The starting design is a nanobody set against a bacterial cupin type-2 domain-containing protein. Its long CDR3 supplies most of the contacts, with help from CDR1, CDR2 and the framework.

Target sequence: MEPVNIENLKQFSKEGFRPNIIYMGTRFKIPLICMEDGQFIPPHPSAAGIFYVVEGTAEFTIVGEVKEVGAGSIVIASHGTERGIKAKGRLVVIAFHIT

Starting nanobody: QVQLQESGGGLVQAGGSLRLSCAASGSTSRIIIMGWYRQAPGKEREFVAGISKEGYTGYADSVKGRFTISRDNAKNTVYLQMNSLKPEDTAVYYCAVTIPYSDEDYPLGLGFDIYWGQGTQVTVSS

The predicted pose of the binder on its target:
Amino acid sequence: MEPVNIENLKQFSKEGFRPNIIYMGTRFKIPLICMEDGQFIPPHPSAAGIFYVVEGTAEFTIVGEVKEVGAGSIVIASHGTERGIKAKGRLVVIAFHIT
Amino acid sequence: QVQLQESGGGLVQAGGSLRLSCAASGSTSRIIIMGWYRQAPGKEREFVAGISKEGYTGYADSVKGRFTISRDNAKNTVYLQMNSLKPEDTAVYYCAVTIPYSDEDYPLGLGFDIYWGQGTQVTVSS
């Protein structure tokens, strides 16, 4: 299996973001999420997720609590918990959704 | 598919107020975010405000405290109340809706597309 370098997969748009799907399988999915300032994913319940902030600053909302985190941070949302992400400036997050 | 109709733009003096409306029609059941972007002359289009179906809101820092987004679910309509307007708010304001792109649904947070309205001009004179 070939290694993936995410620097070649970063995609930004001020007109909207679309995650670049690094891997999509039956047991887990790996989207690379690139967001411009103010773009957001509203809080929603979902599968267990592990989020690594690659670049920039994210405002995560986990079960109503807002947490601002920078590059190098790991955020974990258990299955069924509400989670949301808002970009503070340009943001790159790699996510691991456990299905 | 989804049709968006903006209204409420116009000319207003600094310090004044305007209320934008955007009605969505067609295949609206999959809309997860309704909101507003704006594009000033010579600048890139930028996010202004958004609201989810459940009522969660997000605002650009430049409009926090002055702009309020709301929605009427029965009418599939989003509103942007713009108070304390400044000349810097002069722009074409675009209604925008976010819909899942593929077979992935909203709870997984994957694959979103944004659909745009035609825009409405807001001009704030000093």

Every structure and binding outcome here is a computational estimate, and nothing has been measured. Numbering runs sequentially along each chain, without an antibody scheme, and swaps are always in the binder.

CDR3 lies along the target's Gly16 to Arg18 loop, where binder Asp113 forms a salt bridge with Arg18, and reaches target Met24, Pro31 and His44. CDR1, CDR2 and framework Phe47 cover the target's Phe40, Pro42 and Pro43.

We begin with G109M in CDR3, where the glycine only grazes target Pro19. The variant is predicted to bind more tightly and becomes the current lead. Methionine reaches target Ile33, Ile41, Phe51, Arg83 and Ile85, so its flexible, nonpolar side chain probably fills a largely hydrophobic pocket that glycine leaves empty.

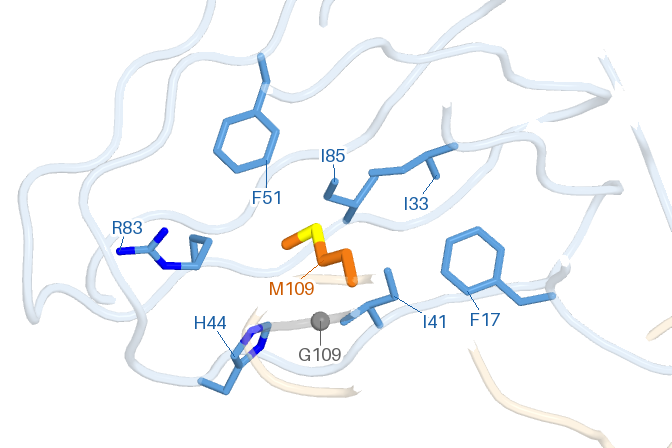
G109M is shown among target Ile33, Ile41, Phe51 and Ile85, with the old residue gray, the new one orange and the target blue. Throughout, dashed lines are the polar contacts of just the one model drawn; a bond that most other predictions lack is treated as absent in the text.

Next we pair I33M in CDR1 with Y56H in CDR2. Binder Ile33 rests on target Phe40 and Pro42, while Tyr56 touches Phe40 and Pro43 and hydrogen-bonds to Thr61. The pair is computed to be unfavorable. Methionine keeps both contacts, but histidine leaves Phe40 and trades Thr61 for Glu82. The pose shifts and binder Pro107 loses its backbone hydrogen bonds, so the cost may be spread across the interface.

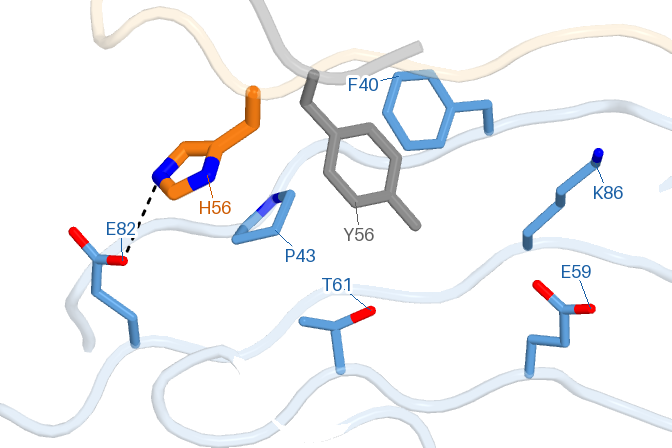
Y56H is shown with target Phe40, Pro43, Thr61 and Glu82.

L110K puts a charge on a CDR3 leucine that lies against target Ile21, Met24 and Pro31. Predicted binding is essentially unchanged, and the lead stays. Lysine abandons that patch, but binder Met109 picks up Met24 and Leu108 gains Ile41 and His44, which may compensate.

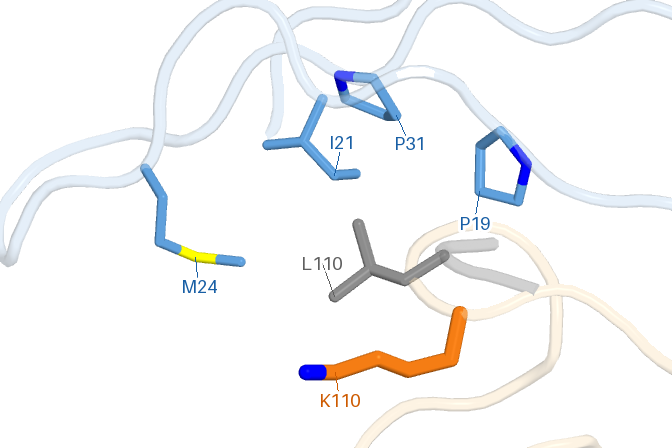
L110K is shown with target Ile21, Met24 and Pro31.

Now take I33W with F112L. Binder Ile33 sits on target Phe40 and Pro42, and Phe112 in CDR3 lies against Phe17, their backbones hydrogen-bonded. This variant is predicted to bind far more weakly, with no reliable pose. Tryptophan may be too bulky, or leucine a poor substitute for an aromatic ring; we cannot separate the two.

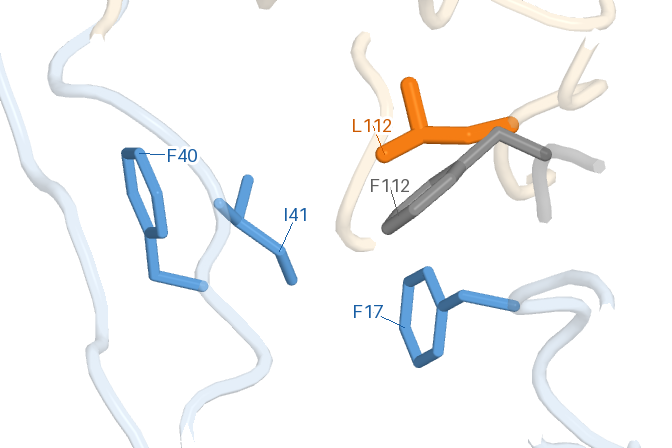
F112L is shown with target Phe17, Phe40 and Ile41.

Y56K replaces the tyrosine that touches target Phe40 and Pro43 and bonds to Thr61. The swap is computed to be strongly unfavorable, leaving no dependable placement of the binder. A flexible, charged chain presumably cannot stand in for a flat ring tipped with a hydroxyl.

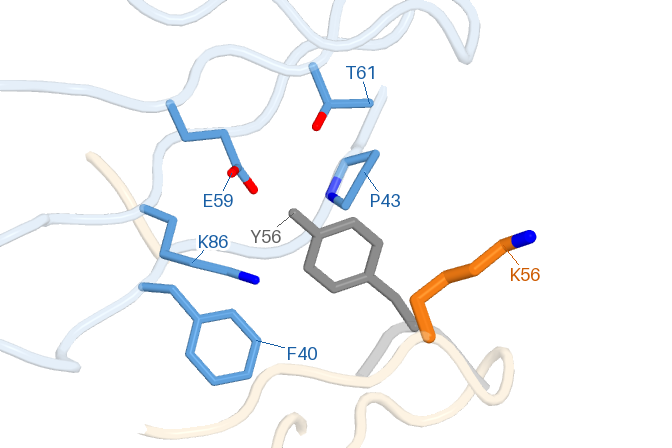
Y56K, laid onto the earlier pose, is shown with target Phe40, Pro43 and Thr61.

Back in CDR3, we combine Y106I and P107Q. The tyrosine contacts target Pro42 and His44, and the proline's backbone hydrogen-bonds to His44 and Ser46. Tighter binding is predicted, and both swaps enter the lead. Ile106 takes over target Lys29 and His97 from binder Leu108, which moves to His44, and binder Asp105 forms a salt bridge with Lys29. Gln107 has no lasting contact, so the gain may come from a rearranged loop.

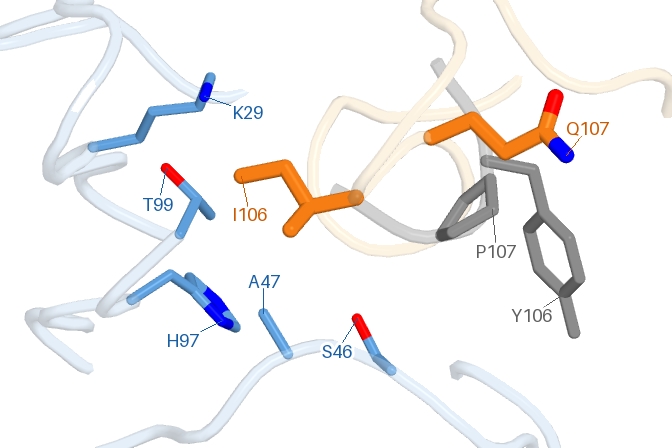
Y106I and P107Q are shown with target Lys29, Ser46 and His97, the old binder laid onto the new pose.

The next variant carries G58R and D105Y. Gly58 in CDR2 skims target Phe40 and Lys86, while Asp105 holds that salt bridge to Lys29. Together they are computed to be highly unfavorable, and no convincing complex emerges. Removing the acid or placing arginine near target Lys86 could each contribute.

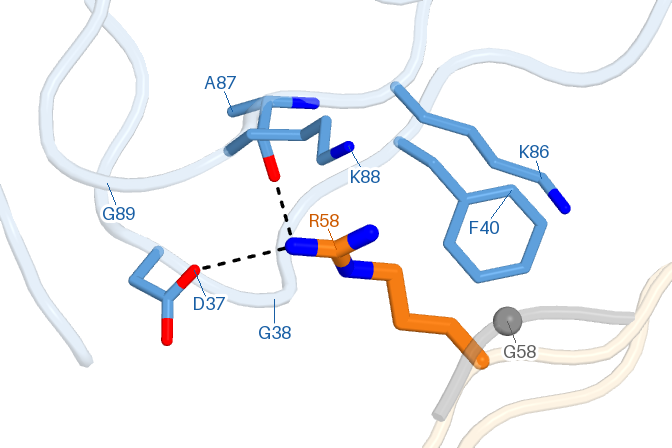
G58R is shown with target Gly38, Phe40, Lys86 and Lys88.

D105N alone turns the acid paired with target Lys29 into a neutral amide. The variant is predicted to bind more weakly. Asparagine finds no stable partner, and binder Ile106 loses target His97, suggesting that the charge helps hold this arrangement of the loop.

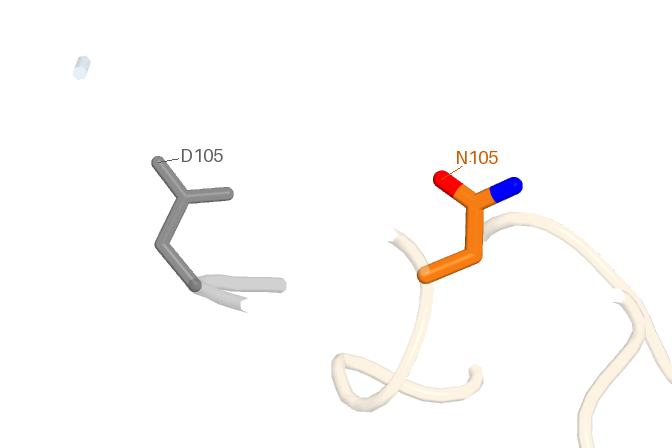
D105N is shown with the old binder laid onto the new pose and no target residue near enough to draw.

Consider G50D with L110V. Gly50 in CDR2 brushes target Phe40, and Leu110 rests on Met24 and Pro31. Predicted binding is much weaker, without a trustworthy pose. Since position 110 tolerates lysine, suspicion falls on an acid beside Phe40, though valine is not tested alone.

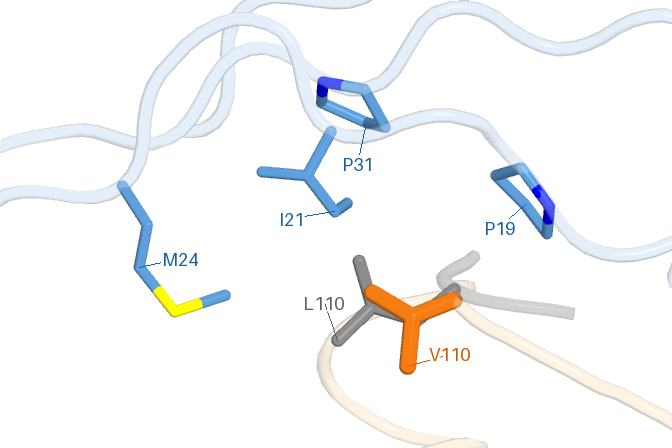
L110V is shown with target Ile21, Met24 and Pro31.

G50L changes that same glycine near target Phe40, together with F112L, whose phenylalanine now touches Phe17 and Ile41. This too is computed to be very unfavorable, and the binder has no well-defined position. Position 50 may lack room for a side chain, but the loss of the ring at 112 could equally be responsible.

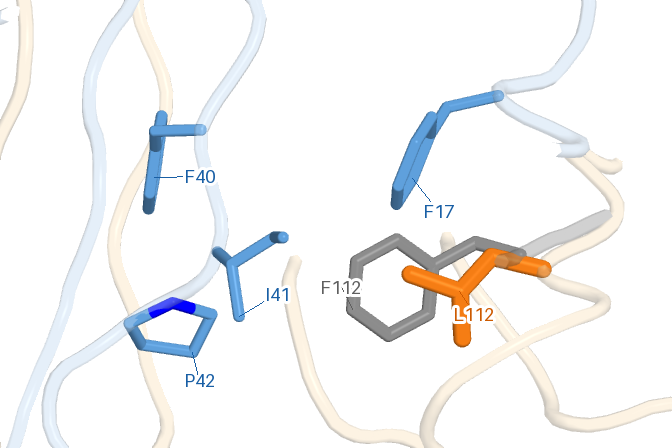
F112L, laid onto the earlier pose, is shown with target Phe17, Phe40 and Ile41.

Y101W and L108V alter two CDR3 residues, which lean on target Arg18 and His44 respectively. The variant is predicted to bind much more weakly. Tryptophan keeps Arg18, but the shorter valine hardly reaches His44, and binder Asp105 and Ile106 lose their hold on Lys29 and His97. That points to a disturbed loop, without isolating either swap.

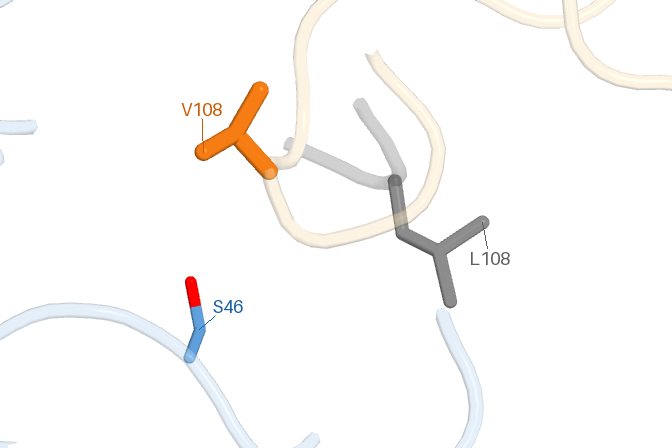
L108V is shown with target Ser46, the old binder laid onto the new pose.

G58N adds a small amide where glycine passes lightly by target Phe40 and Lys86. It is computed to be favorable and joins the lead. Asparagine settles against both residues and hydrogen-bonds to the backbone of target Gly38, apparently a good match in length and polarity. The Asp105 salt bridge disappears, so that pairing seems dispensable here.

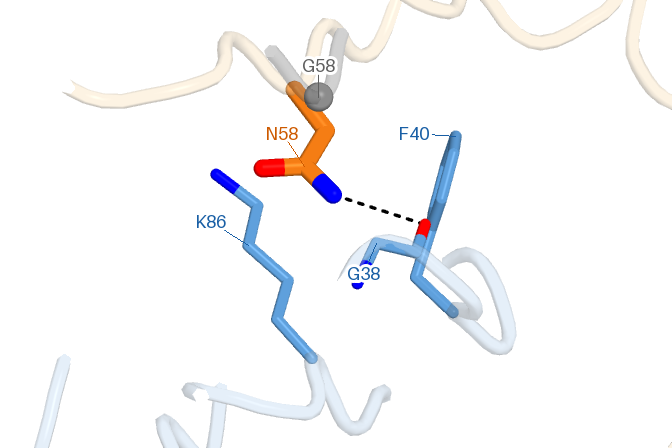
G58N is shown with target Gly38, Phe40 and Lys86.

With I114H we change a CDR3 residue that lies on target Glu15 and Gly16 and shares a backbone hydrogen bond with Glu15. Weaker binding is predicted. Histidine keeps all of this and adds a hydrogen bond to target Gln39, so the contacts do not explain the decline.

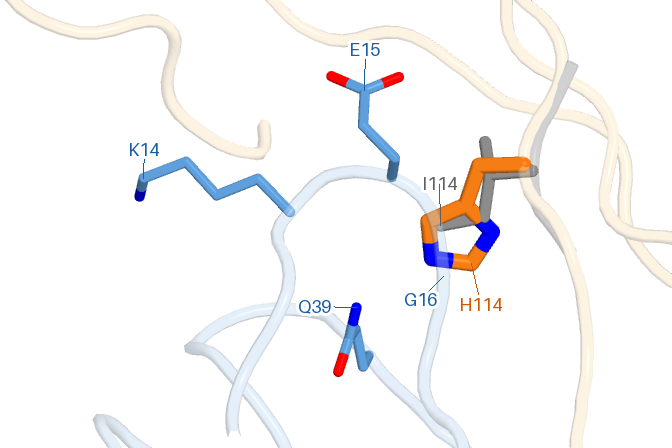
I114H is shown with target Glu15, Gly16 and Gln39.

Next come N58G and G111S. The asparagine holds target Gly38, Phe40 and Lys86, while Gly111 in CDR3 just skirts Phe17 and Pro19. The combination is computed to be strongly unfavorable. Glycine gives up the Gly38 bond, serine gains little, and binder Leu108 and Leu110 lose target His44 and Met24. Beyond undoing the earlier gain, the variant may strain a turn that suits glycine at 111.

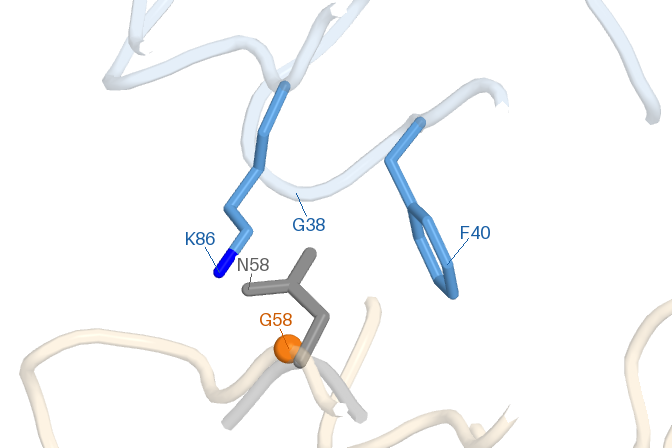
N58G is shown with target Gly38, Phe40 and Lys86.

I33Y enlarges the CDR1 isoleucine resting on target Phe40 and Pro42. The variant is predicted to bind far more weakly and yields no credible pose. As with tryptophan earlier, a large ring probably does not fit here.

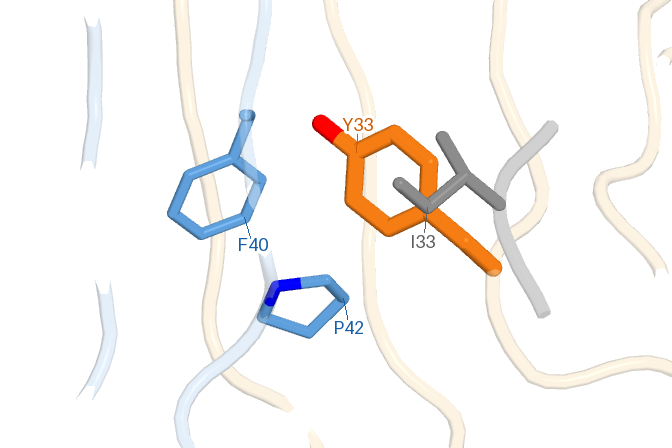
I33Y is shown with target Phe40 and Pro42.

T57L and N58R change neighbors in CDR2. The threonine's backbone hydrogen-bonds to target Lys86, and the asparagine contacts Gly38, Phe40 and Lys86. They are computed to be highly unfavorable. Leucine makes no consistent contact, while arginine keeps the packing and bonds to the backbones of target Gln39 and Ala87. The lost bond at 57, or extra positive charge near target Lys86 and Lys88, may outweigh those bonds.

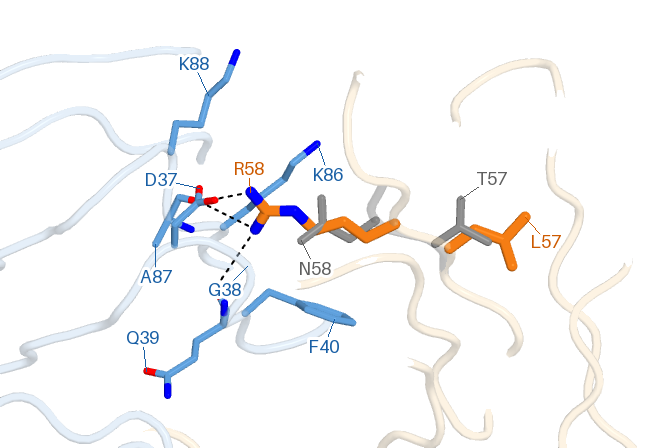
T57L and N58R are shown with target Gly38, Gln39, Phe40, Lys86 and Ala87.

Now we try I106Y with L108Y. Ile106 scarcely meets target His44, and Leu108 sits against Ile41 and His44. The variant is predicted to bind more tightly and takes over as the lead. The restored Tyr106 covers Pro42 and His44, while Tyr108 spans target Lys29, His97 and Thr99. Their backbones hydrogen-bond to His44 and His97 respectively. The two rings seem to let the loop hold both patches at once.

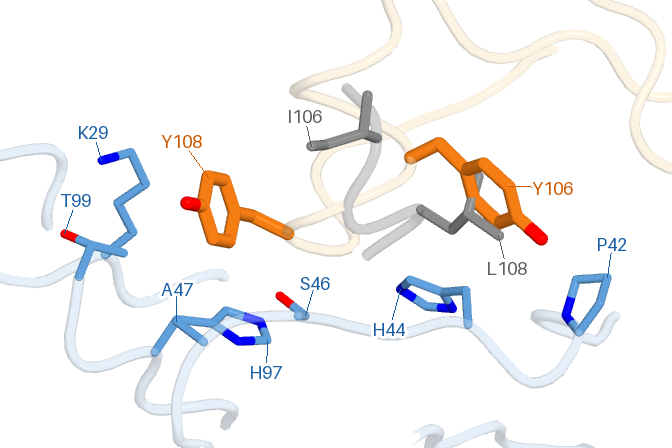
I106Y and L108Y are shown with target Lys29, Pro42, His44, His97 and Thr99, the old binder laid onto the new pose.

Y108L with M109F changes the tyrosine on target Lys29, His97 and Thr99 and the methionine in the pocket. Much weaker binding is predicted. Leucine loses Thr99, phenylalanine keeps the pocket except His97, and binder Tyr106 loses its bond to His44. A rigid ring may fit the pocket less well, though the smaller residue at 108 could share the blame.

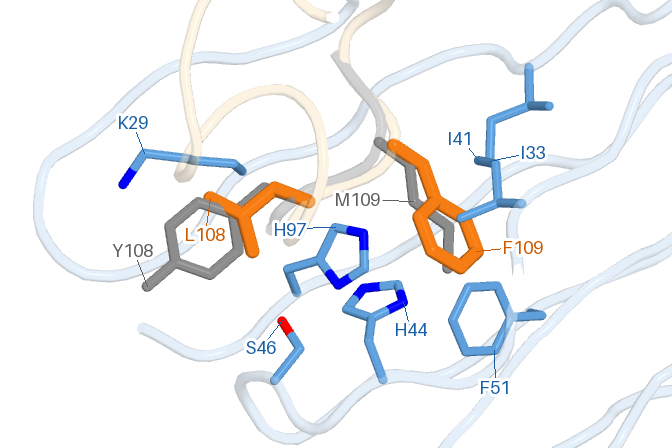
Y108L and M109F are shown with target Lys29, Ile33, Ile41, Phe51 and His97.

Y56M and Y108I remove two tyrosines. Tyr56 covers target Phe40, Pro42, Pro43 and Lys86 and bonds to Thr61, while Tyr108 holds Lys29, His97 and Thr99. The pair is computed to be very unfavorable. Methionine keeps the packing but loses the Thr61 bond, isoleucine shifts to Ile41 and His44, and binder Tyr106 slips off Pro42. Nonpolar bulk alone appears insufficient at one or both sites.

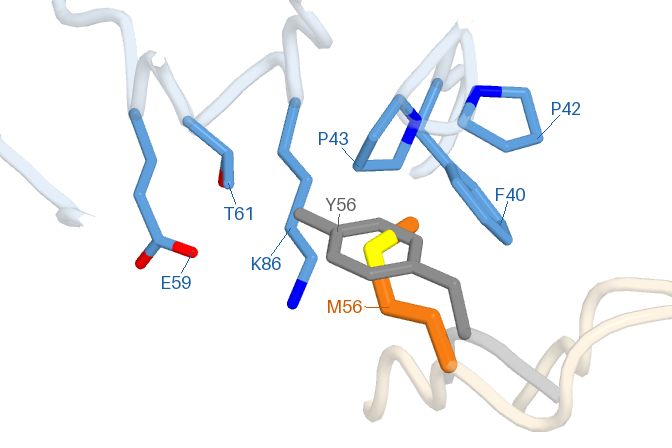
Y56M is shown with target Phe40, Pro42, Pro43, Thr61 and Lys86.

The best design overall is therefore the lead with tyrosines at 106 and 108. It differs from the start by G58N, P107Q, L108Y and G109M, and is predicted to bind far more tightly, with a confidently modelled interface.

Final nanobody: QVQLQESGGGLVQAGGSLRLSCAASGSTSRIIIMGWYRQAPGKEREFVAGISKEGYTNYADSVKGRFTISRDNAKNTVYLQMNSLKPEDTAVYYCAVTIPYSDEDYQYMLGFDIYWGQGTQVTVSS

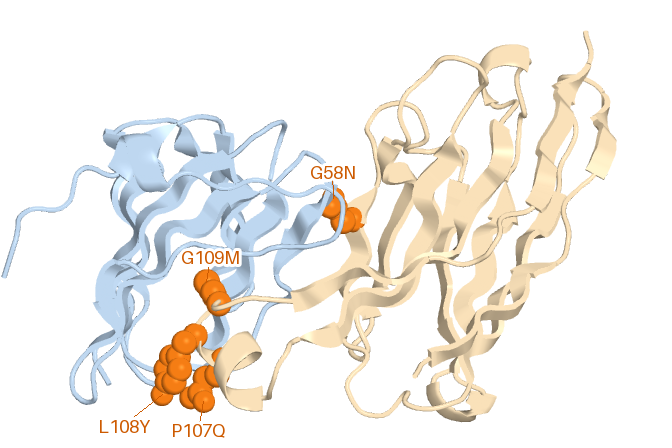
The final complex is shown with the target pale blue, the binder pale orange and the changed side chains as orange spheres.

So what does this target want? The predictions favor a flexible, hydrophobic methionine at binder 109, in the pocket around target Ile33, Ile41, Phe51 and Ile85, with tyrosines at 106 and 108 covering His44 and His97. Around target Phe40, they favor a compact isoleucine at 33, a tyrosine at 56 that bonds to Thr61, and an asparagine at 58 that reaches the Gly38 backbone. Along the target's Glu15 to Arg18 loop, the best design retains Phe112, Asp113 and Ile114, while position 110 tolerates lysine.

The predictions disfavor large rings at 33, lysine at 56 and histidine at 114. Evidence from paired swaps also cautions against replacing Gly50, Gly111 or Phe112, putting arginine at 58, or shrinking the side chain at 108.